# Shaping a nanobody against an ankyrin repeat protein

The surface this nanobody covers, on an ankyrin repeat protein from Venturiales, is built from helices and neighbouring loops. It mixes hydrophobic side chains with glutamates and an arginine.

Target sequence: MAEPLSPPPEPTLEAKSSLRWDTAQRACRDGDLKTLKWLFDNGHLFENRSALREACISGAWGSGRQELLKRPYSTTDSIRLHTMLQTATTRAHVEMVMYLLEQFPAKDLHIAEWEVVVNAIAKGSVELLEPFVKVDPGLVNLFDPRFGSCFTVLFELVYEEELHLPVVEFFELHGANFAETPNILSDAEHSTREVRDLINARISAS

Starting nanobody: DVQLQASGGGSVQAGGSLRLSCVASQNDIIFSAMGWYRQVPGSQRERVALIMGSVPSYAGSVEGRFTISRDNAKNSIYLQMNNLKPEDSAVYYCRASTDREYWGQGTQVTVSS

Co-folded model of the target and the binder:
């Protein structure tokens, strides 16, 4: 009787809280947006499941969902949401990232934490960055004295230098302040001449 | 003055594994990035793996075979190198950065056919 370890893809989720969140974590890792949407739409990822489930069953999704989304998640569940976002970001599941940022409050996802920004930049992908900046435009000017700016992260972590220019232009489009960014010129030594010339031109114009 | 001590190099047959370690002399300094570079005589030093915070980045030639990890309590990094190939033979240098760069003395990795 030595078997079967594989849980079903969409388990009955009246069960323990940990099973629901484990399924959600796997969905984010695998880019399985269908499963995550099902969990959310059926009230399996809300703190007050009774009220949401009543609203879903009765067809009153709008009022029930809106009220439940105003309530902060517990520390434990907020950590789970944050981990889900980081996992989807690491795997570059853009549609999953967009969905998470749309459905859950930015505060509960902890998107202003520097490692979220680092993880989002690490792929060199404007498509992946766009949903983060849409929710919090201030991220383009985020700075940590120990770890630097968004430009520090871009030029250090994104190995393919050809990916730098589109991301730099994206930062500029969304309000990055080149002249006020510490160490931006020394950081740009790790990039192309085209990127350095752009940055120099912008600093000179300010 | 920060010193980086790299260790763990050696000789191994192709397909084998090695684990490199790099420890900073002062464990109360926080580095923005730590990582590994390698150099074959006569060539430029090339990036192998870098970690910033908990986020790793790898050169394409080693992705899937090498894993970088970081222990902030010991201010150290490790490079687990699996499925080694003869072309991985090089001197491996650890690097750490703040607003300045710090380099270790390197450790030799030799992979035999």
């Amino acid at each position: 009787m030595a078997e079967p370890l594989s849980p079903p893809p969409e388990p009955t989720l009246e069960a323990k809280s940990s099973l629901r969140w484990d399924t959600a974590q796997r969905a984010c890792r695998d880019g399985d947006l269908k499963t995550l949407k099902w969990l959310f739409d059926n009230g399996h990822l809300f703190e007050n499941r009774s009220a949401l489930r009543e609203a879903c069953i009765s067809g009153a999704w709008g009022s029930g969902r809106q009220e439940l989304l105003k309530r902060p998640y517990s520390t434990t569940d907020s950590i789970r949401l944050h981990t889900m976002l980081q996992t989807a970001t690491t795997r570059a599941h853009v549609e999953m990232v967009m969905y998470l940022l749309e459905q859950f409050p930015a505060k509960d996802l902890h998107i202003a934490e520097w490692e979220v920004v680092v993880n989002a930049i690490a792929k060199g992908s404007v498509e992946l960055l766009e949903p983060f900046v849409k929710v919090d435009p201030g991220l383009v000017n985020l700075f940590d004295p120990r770890f630097g700016s968004c430009f520090t992260v871009l030029f250090e972590l994104v190995y393919e230098e050809e990916l730098h220019l589109p991301v730099v232009e994206f930062f500029e489009l969304h309000g990055a302040n080149f002249a006020e960014t510490p160490n931006i010129l020394s950081d740009a030594e790790h990039s192309t001449r085209e990127v350095r010339d752009l940055i120099n031109a912008r600093i000179s114009a300010s | 003055d920060v010193q980086l001590q790299a260790s763990g190099g050696g000789s191994v047959q192709a397909g084998g594994s090695l684990r490199l370690s790099c420890v900073a002399s002062q464990n109360d300094i926080i580095f923005s990035a730590m990582g590994w570079y390698r150099q074959v005589p006569g060539s430029q030093r090339e990036r192998v793996a870098l970690i910033m915070g908990s986020v790793p980045s790898y050169a394409g030639s080693v992705e899937g075979r090498f894993t970088i990890s970081r222990d902030n309590a010991k201010n150290s990094i490790y490079l687990q190198m699996n499925n080694l190939k003869p072309e991985d033979s090089a001197v491996y240098y650890c690097r750490a950065s703040t607003d300045r760069e710090y380099w270790g003395q390197g450790t030799q990795v030799t992979v035999s056919s």

Residues are numbered sequentially along each chain, not by an antibody scheme. All structures and outcomes here are computed predictions rather than measurements, and real binding may differ.

At the start, CDR2 supplies much of the interface. Its M52 and V55 rest against the target's V118 and L157, while S54 hydrogen-bonds to the target's E115, and S57 to the backbone of L157. The target's E156 forms a salt bridge with the binder's R95 in CDR3 and a backbone hydrogen bond with framework residue R47.

Each trial makes substitutions in the parent, meaning the best binder so far.

## 1. M52F

In CDR2, M52 lies against the target's V118, V153, E156 and L157. Does M52F raise predicted binding?

It doesn't; it lowers it sharply, and the parent stays. The variant cannot be placed reliably on the target, so no contacts explain the loss. A rigid ring may be hard to accommodate in this parent.

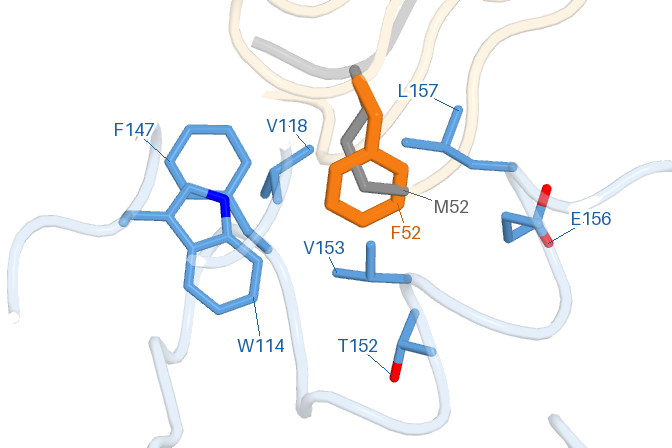
M52F, with the old side chain in gray, the new in orange, and target residues including V118, V153, E156 and L157 in blue. The close-ups each come from a single predicted structure, whose polar contacts are dashed; the description keeps to bonds found in a majority of the models.

## 2. G53S and S54G

In CDR2, G53 only grazes the target's E115, while S54 hydrogen-bonds to it. Imagine a binder with both G53S and S54G. How would its affinity compare?

It is predicted to be lower, so the pair is dropped. S53 merely brushes the target's W114, E115, V118 and F147, and G54 makes no lasting contact. Losing the hydrogen bonds is a plausible cause, though the two substitutions cannot be judged separately.

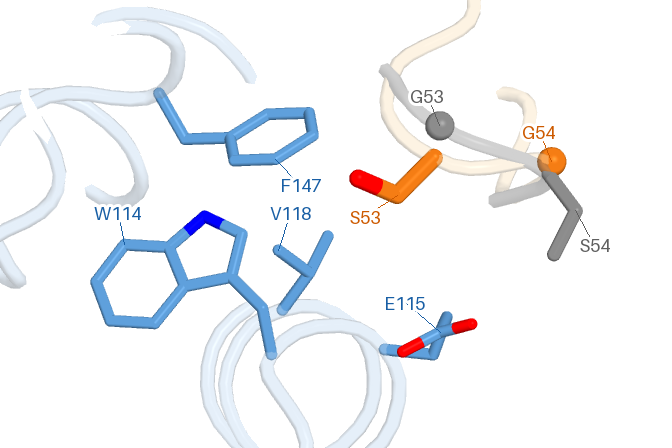
G53S and S54G beside the target's W114, E115, V118 and F147.

## 3. G53F

The binder's G53 has no side chain and hardly reaches the target's E115. Is G53F harmful or helpful?

Neither, by the prediction, and the parent keeps glycine. The ring settles against the target's W114, E115, V118 and F147, but the binder's I30 loses contact with the target's R146. The gain and loss may cancel.

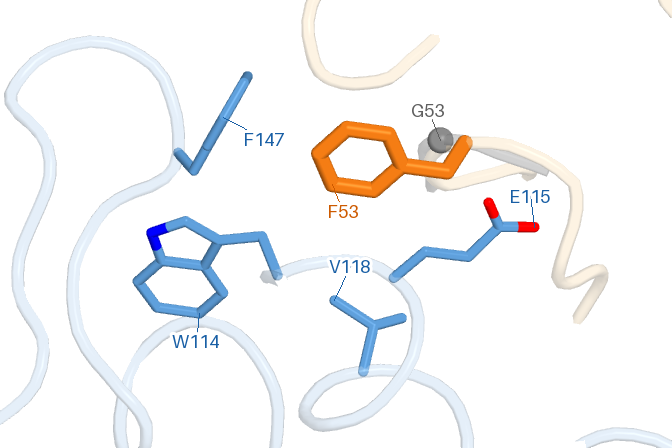
G53F with the target's W114, E115, V118 and F147.

## 4. S32F and G53K

S32 in CDR1 lightly touches the target's R146 and F147, as G53 does E115. If we make S32F and G53K, do we lose affinity?

Yes, predicted affinity falls steeply, and neither is kept. No dependable bound arrangement emerges. Either larger side chain could be responsible, or their combination.

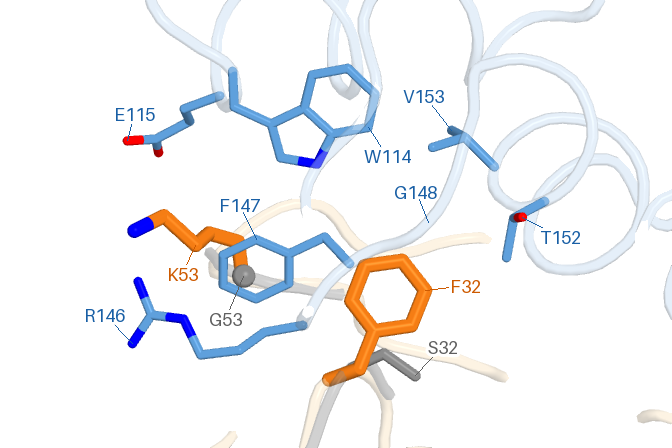
S32F and G53K near the target's W114, E115, R146 and F147.

## 5. A33K

A33 in CDR1 only just reaches the target's E156. Does A33K leave binding better or worse than the parent's?

Better, as modelled, and this becomes the parent. K33 forms a salt bridge with E156 and leans on the target's F147. The binder's S32 now engages the target's W114 and R146, while I30 lets go of R146. Lysine probably suits the site because its hydrocarbon stem can lie along a ring while its positive tip meets the glutamate.

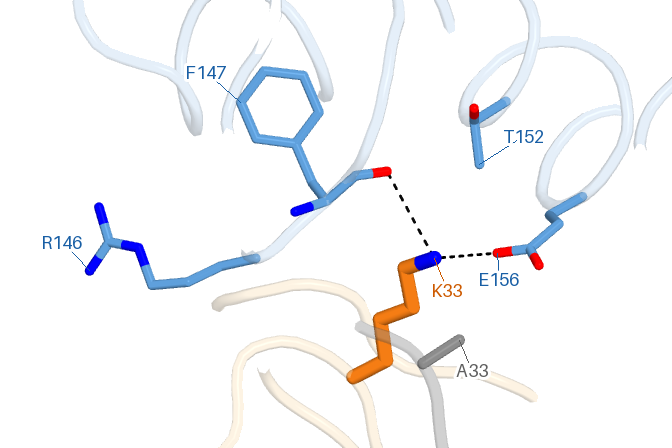
A33K with the target's R146, F147, T152 and E156.

## 6. T98E

T98 in CDR3 skims the target's loop residues P145 and R146. Does T98E strengthen binding?

It doesn't; predicted binding weakens, and threonine stays. Despite their opposite charges, E98 only grazes R146. Elsewhere, the binder's S32 trades the target's W114 for F147, R47 loses a hydrogen bond to the target's F155 backbone, and S57 leaves the target's Y159. The glutamate seems to disturb the interface without earning a salt bridge.

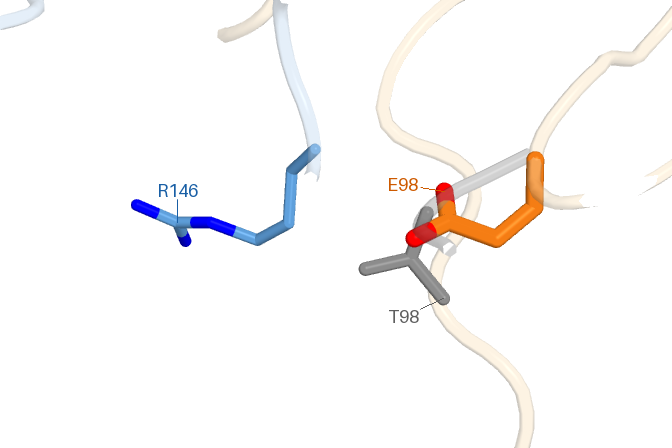
T98E beside the target's R146.

## 7. K33W

The binder's K33 touches the target's F147 and pairs with E156. Picture the parent changed only by K33W. How would affinity compare?

It is expected to be far lower, so lysine remains. W33 presses against E156 but cannot form a salt bridge, and binder contacts with the target's W114 and Y159 also go. Bulk appears to be a poor replacement for charge here.

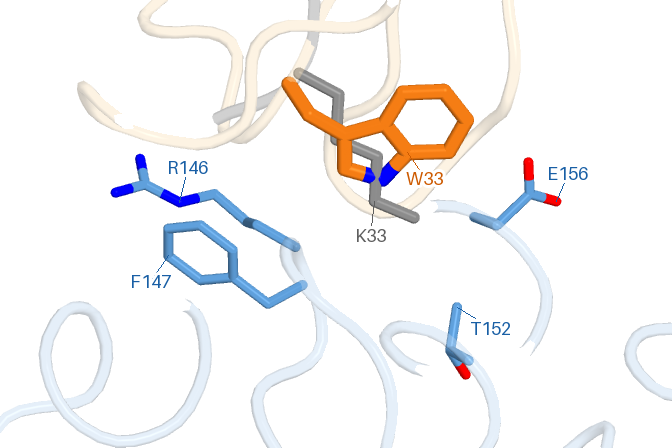
K33W among the target's R146, F147, T152 and E156.

## 8. M52R

The binder's M52 now sits against the target's V118, V153 and L157. Does M52R help or harm?

It harms predicted binding greatly and is discarded. The variant finds no convincing position on the target. A likely reason is the cost of stripping water from a charged group to bury it among hydrophobic side chains.

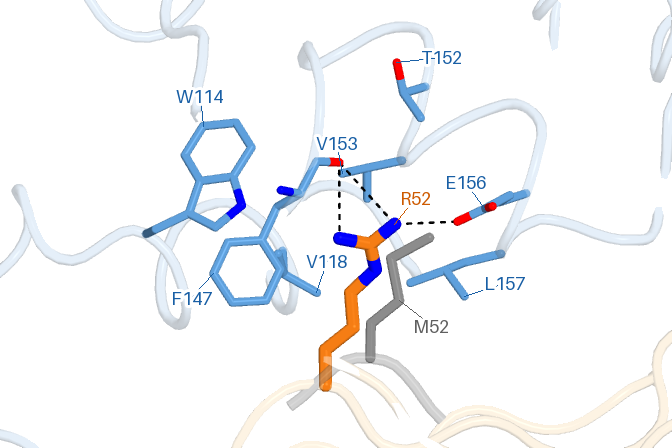
M52R with target residues including V118, V153, E156 and L157.

## 9. M52F with K33 present

M52 still contacts the target's V118, V153 and L157, in a parent that differs from the start by A33K. If we make M52F now, do we lose affinity?

No, we gain predicted affinity, and F52 is carried forward. It contacts the target's F147, E156 and L157, while the binder's L50 and S57 gain backbone hydrogen bonds to the target's Y159. The binder's S32 and L50 lose contact with W114 and E156, respectively.

Only K33 separates this variant from that of trial 1, so the ring's value depends on its context. Perhaps the salt bridge holds the binder where phenylalanine can fit.

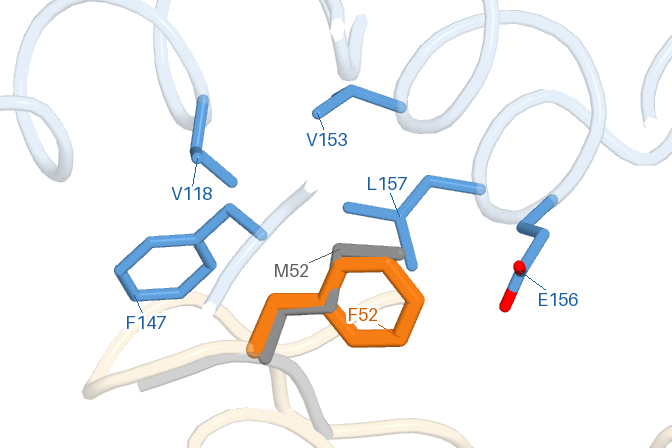
M52F amid the target's V118, F147, V153, E156 and L157.

## 10. F52K

The binder's F52 lies against the target's F147, E156 and L157. Is binding better or worse with F52K?

Much worse in the prediction, so F52 stays. No trustworthy complex is obtained. Although E156 is close, the result echoes M52R and suggests that this site is too hydrophobic for a positive charge.

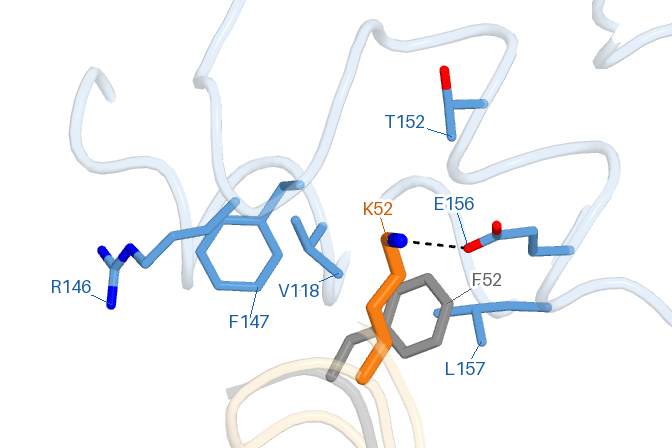
F52K near the target's V118, F147, E156 and L157.

## 11. S32H and G53F

The binder's S32 touches the target's R146 and F147 and hydrogen-bonds to the R146 backbone, while G53 brushes E115 and F147. Do S32H and G53F together raise binding?

They do, as computed, and both enter the parent. H32 rests on F147, and F53 spreads over the target's W114, E115, V118 and F147. The binder's R47 and L50 close in on the target's E156, while K33 leaves F147 and L50 leaves Y159.

Covering this partly aromatic patch plausibly helps. Yet G53F alone was neutral in an earlier parent, and S32H is not tested alone, so neither can claim the gain.

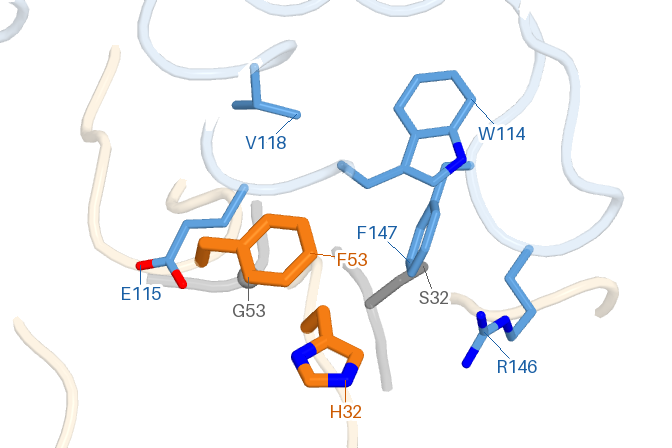
S32H and G53F with the target's W114, E115, V118, R146 and F147.

## 12. F53R

F53 in CDR2 covers the target's W114, E115, V118 and F147. Suppose the only change is F53R. What happens to affinity?

Predicted affinity drops far below the parent's, and the variant is set aside. Its placement on the target is uncertain. Arginine could in principle pair with E115, but probably serves the surrounding nonpolar surface poorly.

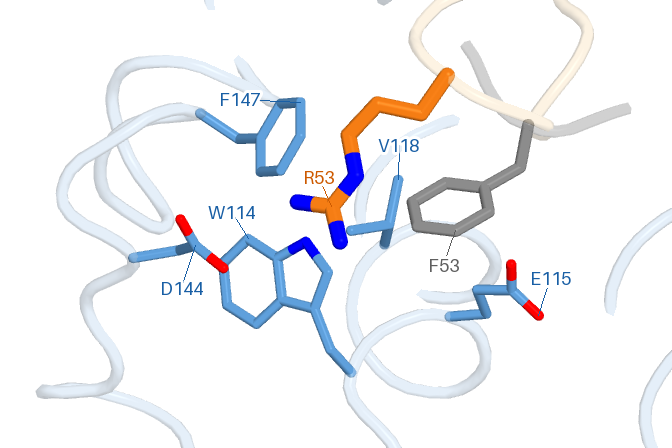
F53R beside the target's W114, E115, V118, D144 and F147.

## 13. F53W

The binder's F53 has the target's aromatic W114 and F147 among its partners. Is the larger ring system of F53W harmful or helpful?

Harmful, the prediction suggests, and the parent is unchanged. W53 touches the same target residues, while the binder's R47 no longer rests against the target's E156. The extra bulk may shift the binder without reaching anything new.

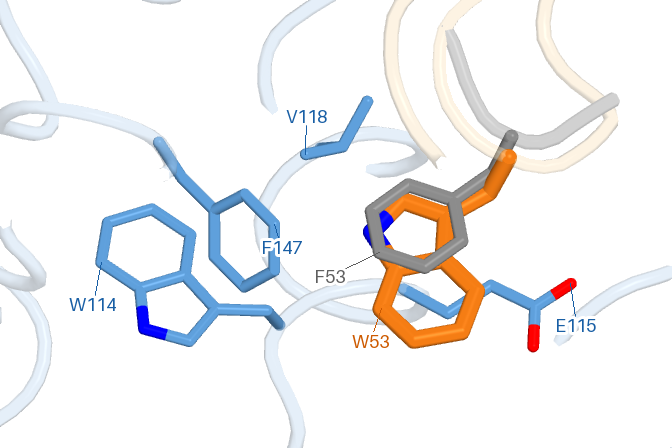
F53W with the target's W114, E115, V118 and F147.

## 14. F53Y

F53Y adds a hydroxyl to the binder ring that meets the target's W114, E115, V118 and F147. Does it cost affinity?

Yes, modelled affinity falls, and phenylalanine stays. Y53 has the same partners, so the contacts do not explain the loss. One possibility is that the hydroxyl is partly buried without a hydrogen-bond partner.

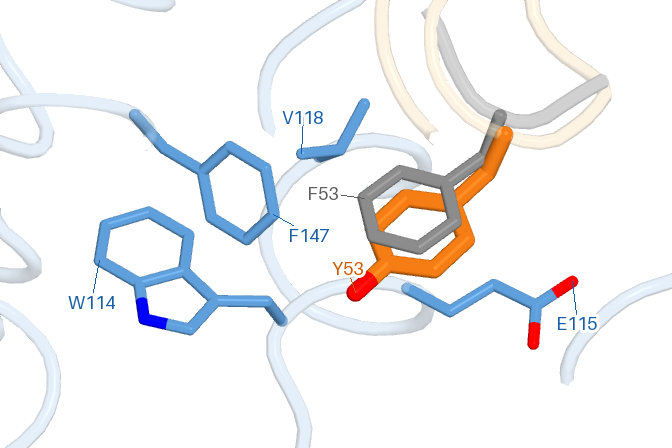
F53Y among the target's W114, E115, V118 and F147.

## 15. F53M

F53M replaces the same ring, which spans the target's W114, E115, V118 and F147, with a flexible nonpolar chain. Does that leave binding better or worse?

Far worse, as predicted, and it is not kept. M53 retains the other partners but misses V118, and the binder's R47 loses its packing against the target's E156. Hydrophobicity alone seems insufficient without the ring's broad, flat shape.

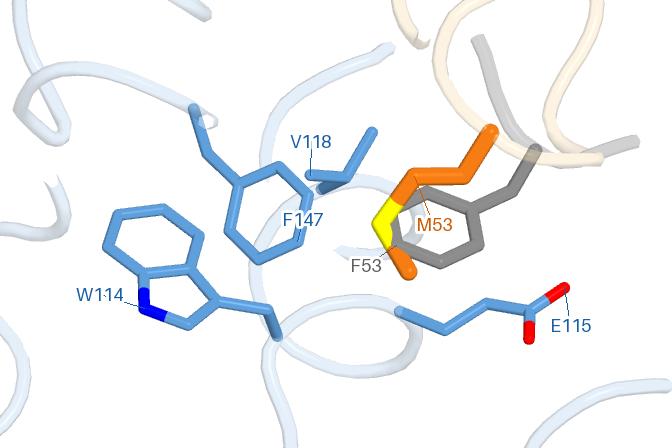
F53M near the target's W114, E115, V118 and F147.

## 16. A59V

A59 in CDR2 touches the target's loop residue Y159. Does A59V increase binding?

It doesn't; predicted binding is about level, and alanine stays. V59 also touches Y159, so its added carbons apparently offer little. The binder's R47 loses its packing on the target's E156 here too, which suggests that this loss alone does not explain trials 13 and 15.

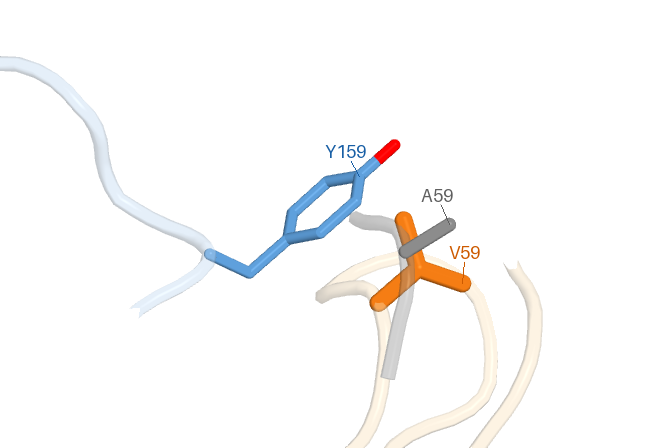
A59V beside the target's Y159.

## 17. V55R

V55 in CDR2 nestles against the target's helical V118 and N119. Imagine the parent with V55R. How would its affinity compare?

It is computed to be much lower, so valine is retained. No reliable binding geometry is found. A long, charged side chain may not fit where compact valine meets the helix.

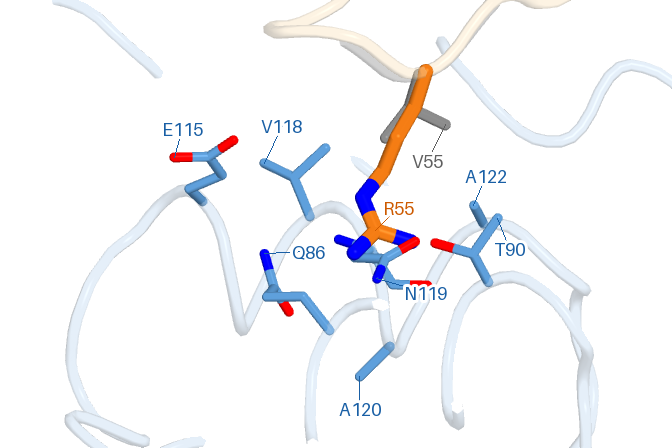
V55R laid onto the parent's pose, with target residues including E115, V118, N119 and A122.

## 18. F52M

The binder's F52 now contacts the target's V118, F147 and V153. Is F52M, which restores the starting residue, harmful or helpful?

Harmful to predicted binding, so F52 remains. M52 touches V118 and the target's L157 but gives up F147 and V153. As in trial 9, the ring appears to fill this site better when K33 is present.

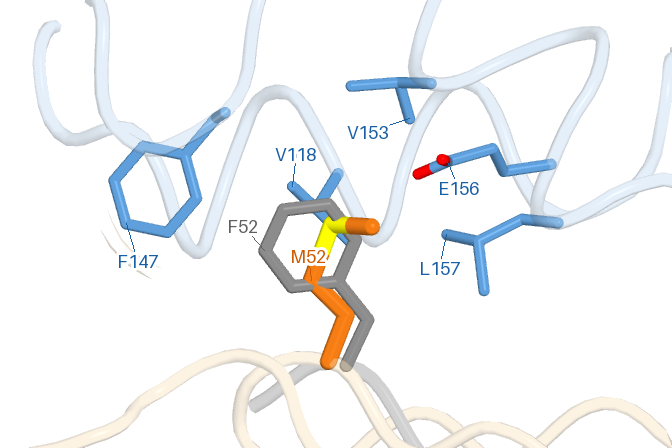
F52M with the target's V118, F147, V153, E156 and L157.

## What this target wants from a binder

The best design comes from trial 11 and carries S32H, A33K, M52F and G53F. It is predicted to bind far better than the start, with a confidently modelled interface.

Final sequence: DVQLQASGGGSVQAGGSLRLSCVASQNDIIFHKMGWYRQVPGSQRERVALIFFSVPSYAGSVEGRFTISRDNAKNSIYLQMNNLKPEDSAVYYCRASTDREYWGQGTQVTVSS

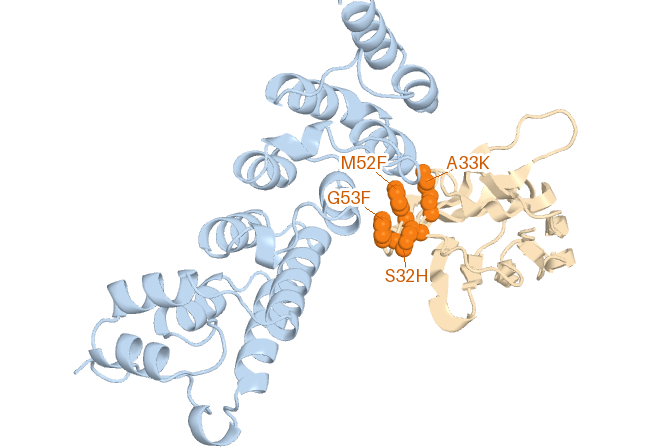
The whole final complex, with the target in pale blue, the binder in pale orange and the side chains that differ from the start as orange spheres.

The predictions favor a hydrophobic CDR2 centre over the target's W114, V118, F147 and V153, with a salt bridge beside it. Lysine at binder position 33 supplies that bridge to the target's E156, and with it present, phenylalanine is preferred at 52. At 53, alongside H32, phenylalanine outperforms tyrosine and tryptophan, and far outperforms methionine and arginine.

Around this centre, the binder's compact V55 meets the target's V118 and N119. Its R47, L50 and S57 hold the target's E156 and L157, while its A59 and D99 touch Y159 and P145, respectively.

The predictions argue against positive charges at 52, 53 or 55, tryptophan at 33 and glutamate at 98. An opposite charge nearby is not enough to justify a charged substitution. They also favor revisiting substitutions once their neighbours change, since phenylalanine at 52 is strongly disfavored in the starting binder and preferred once lysine occupies 33.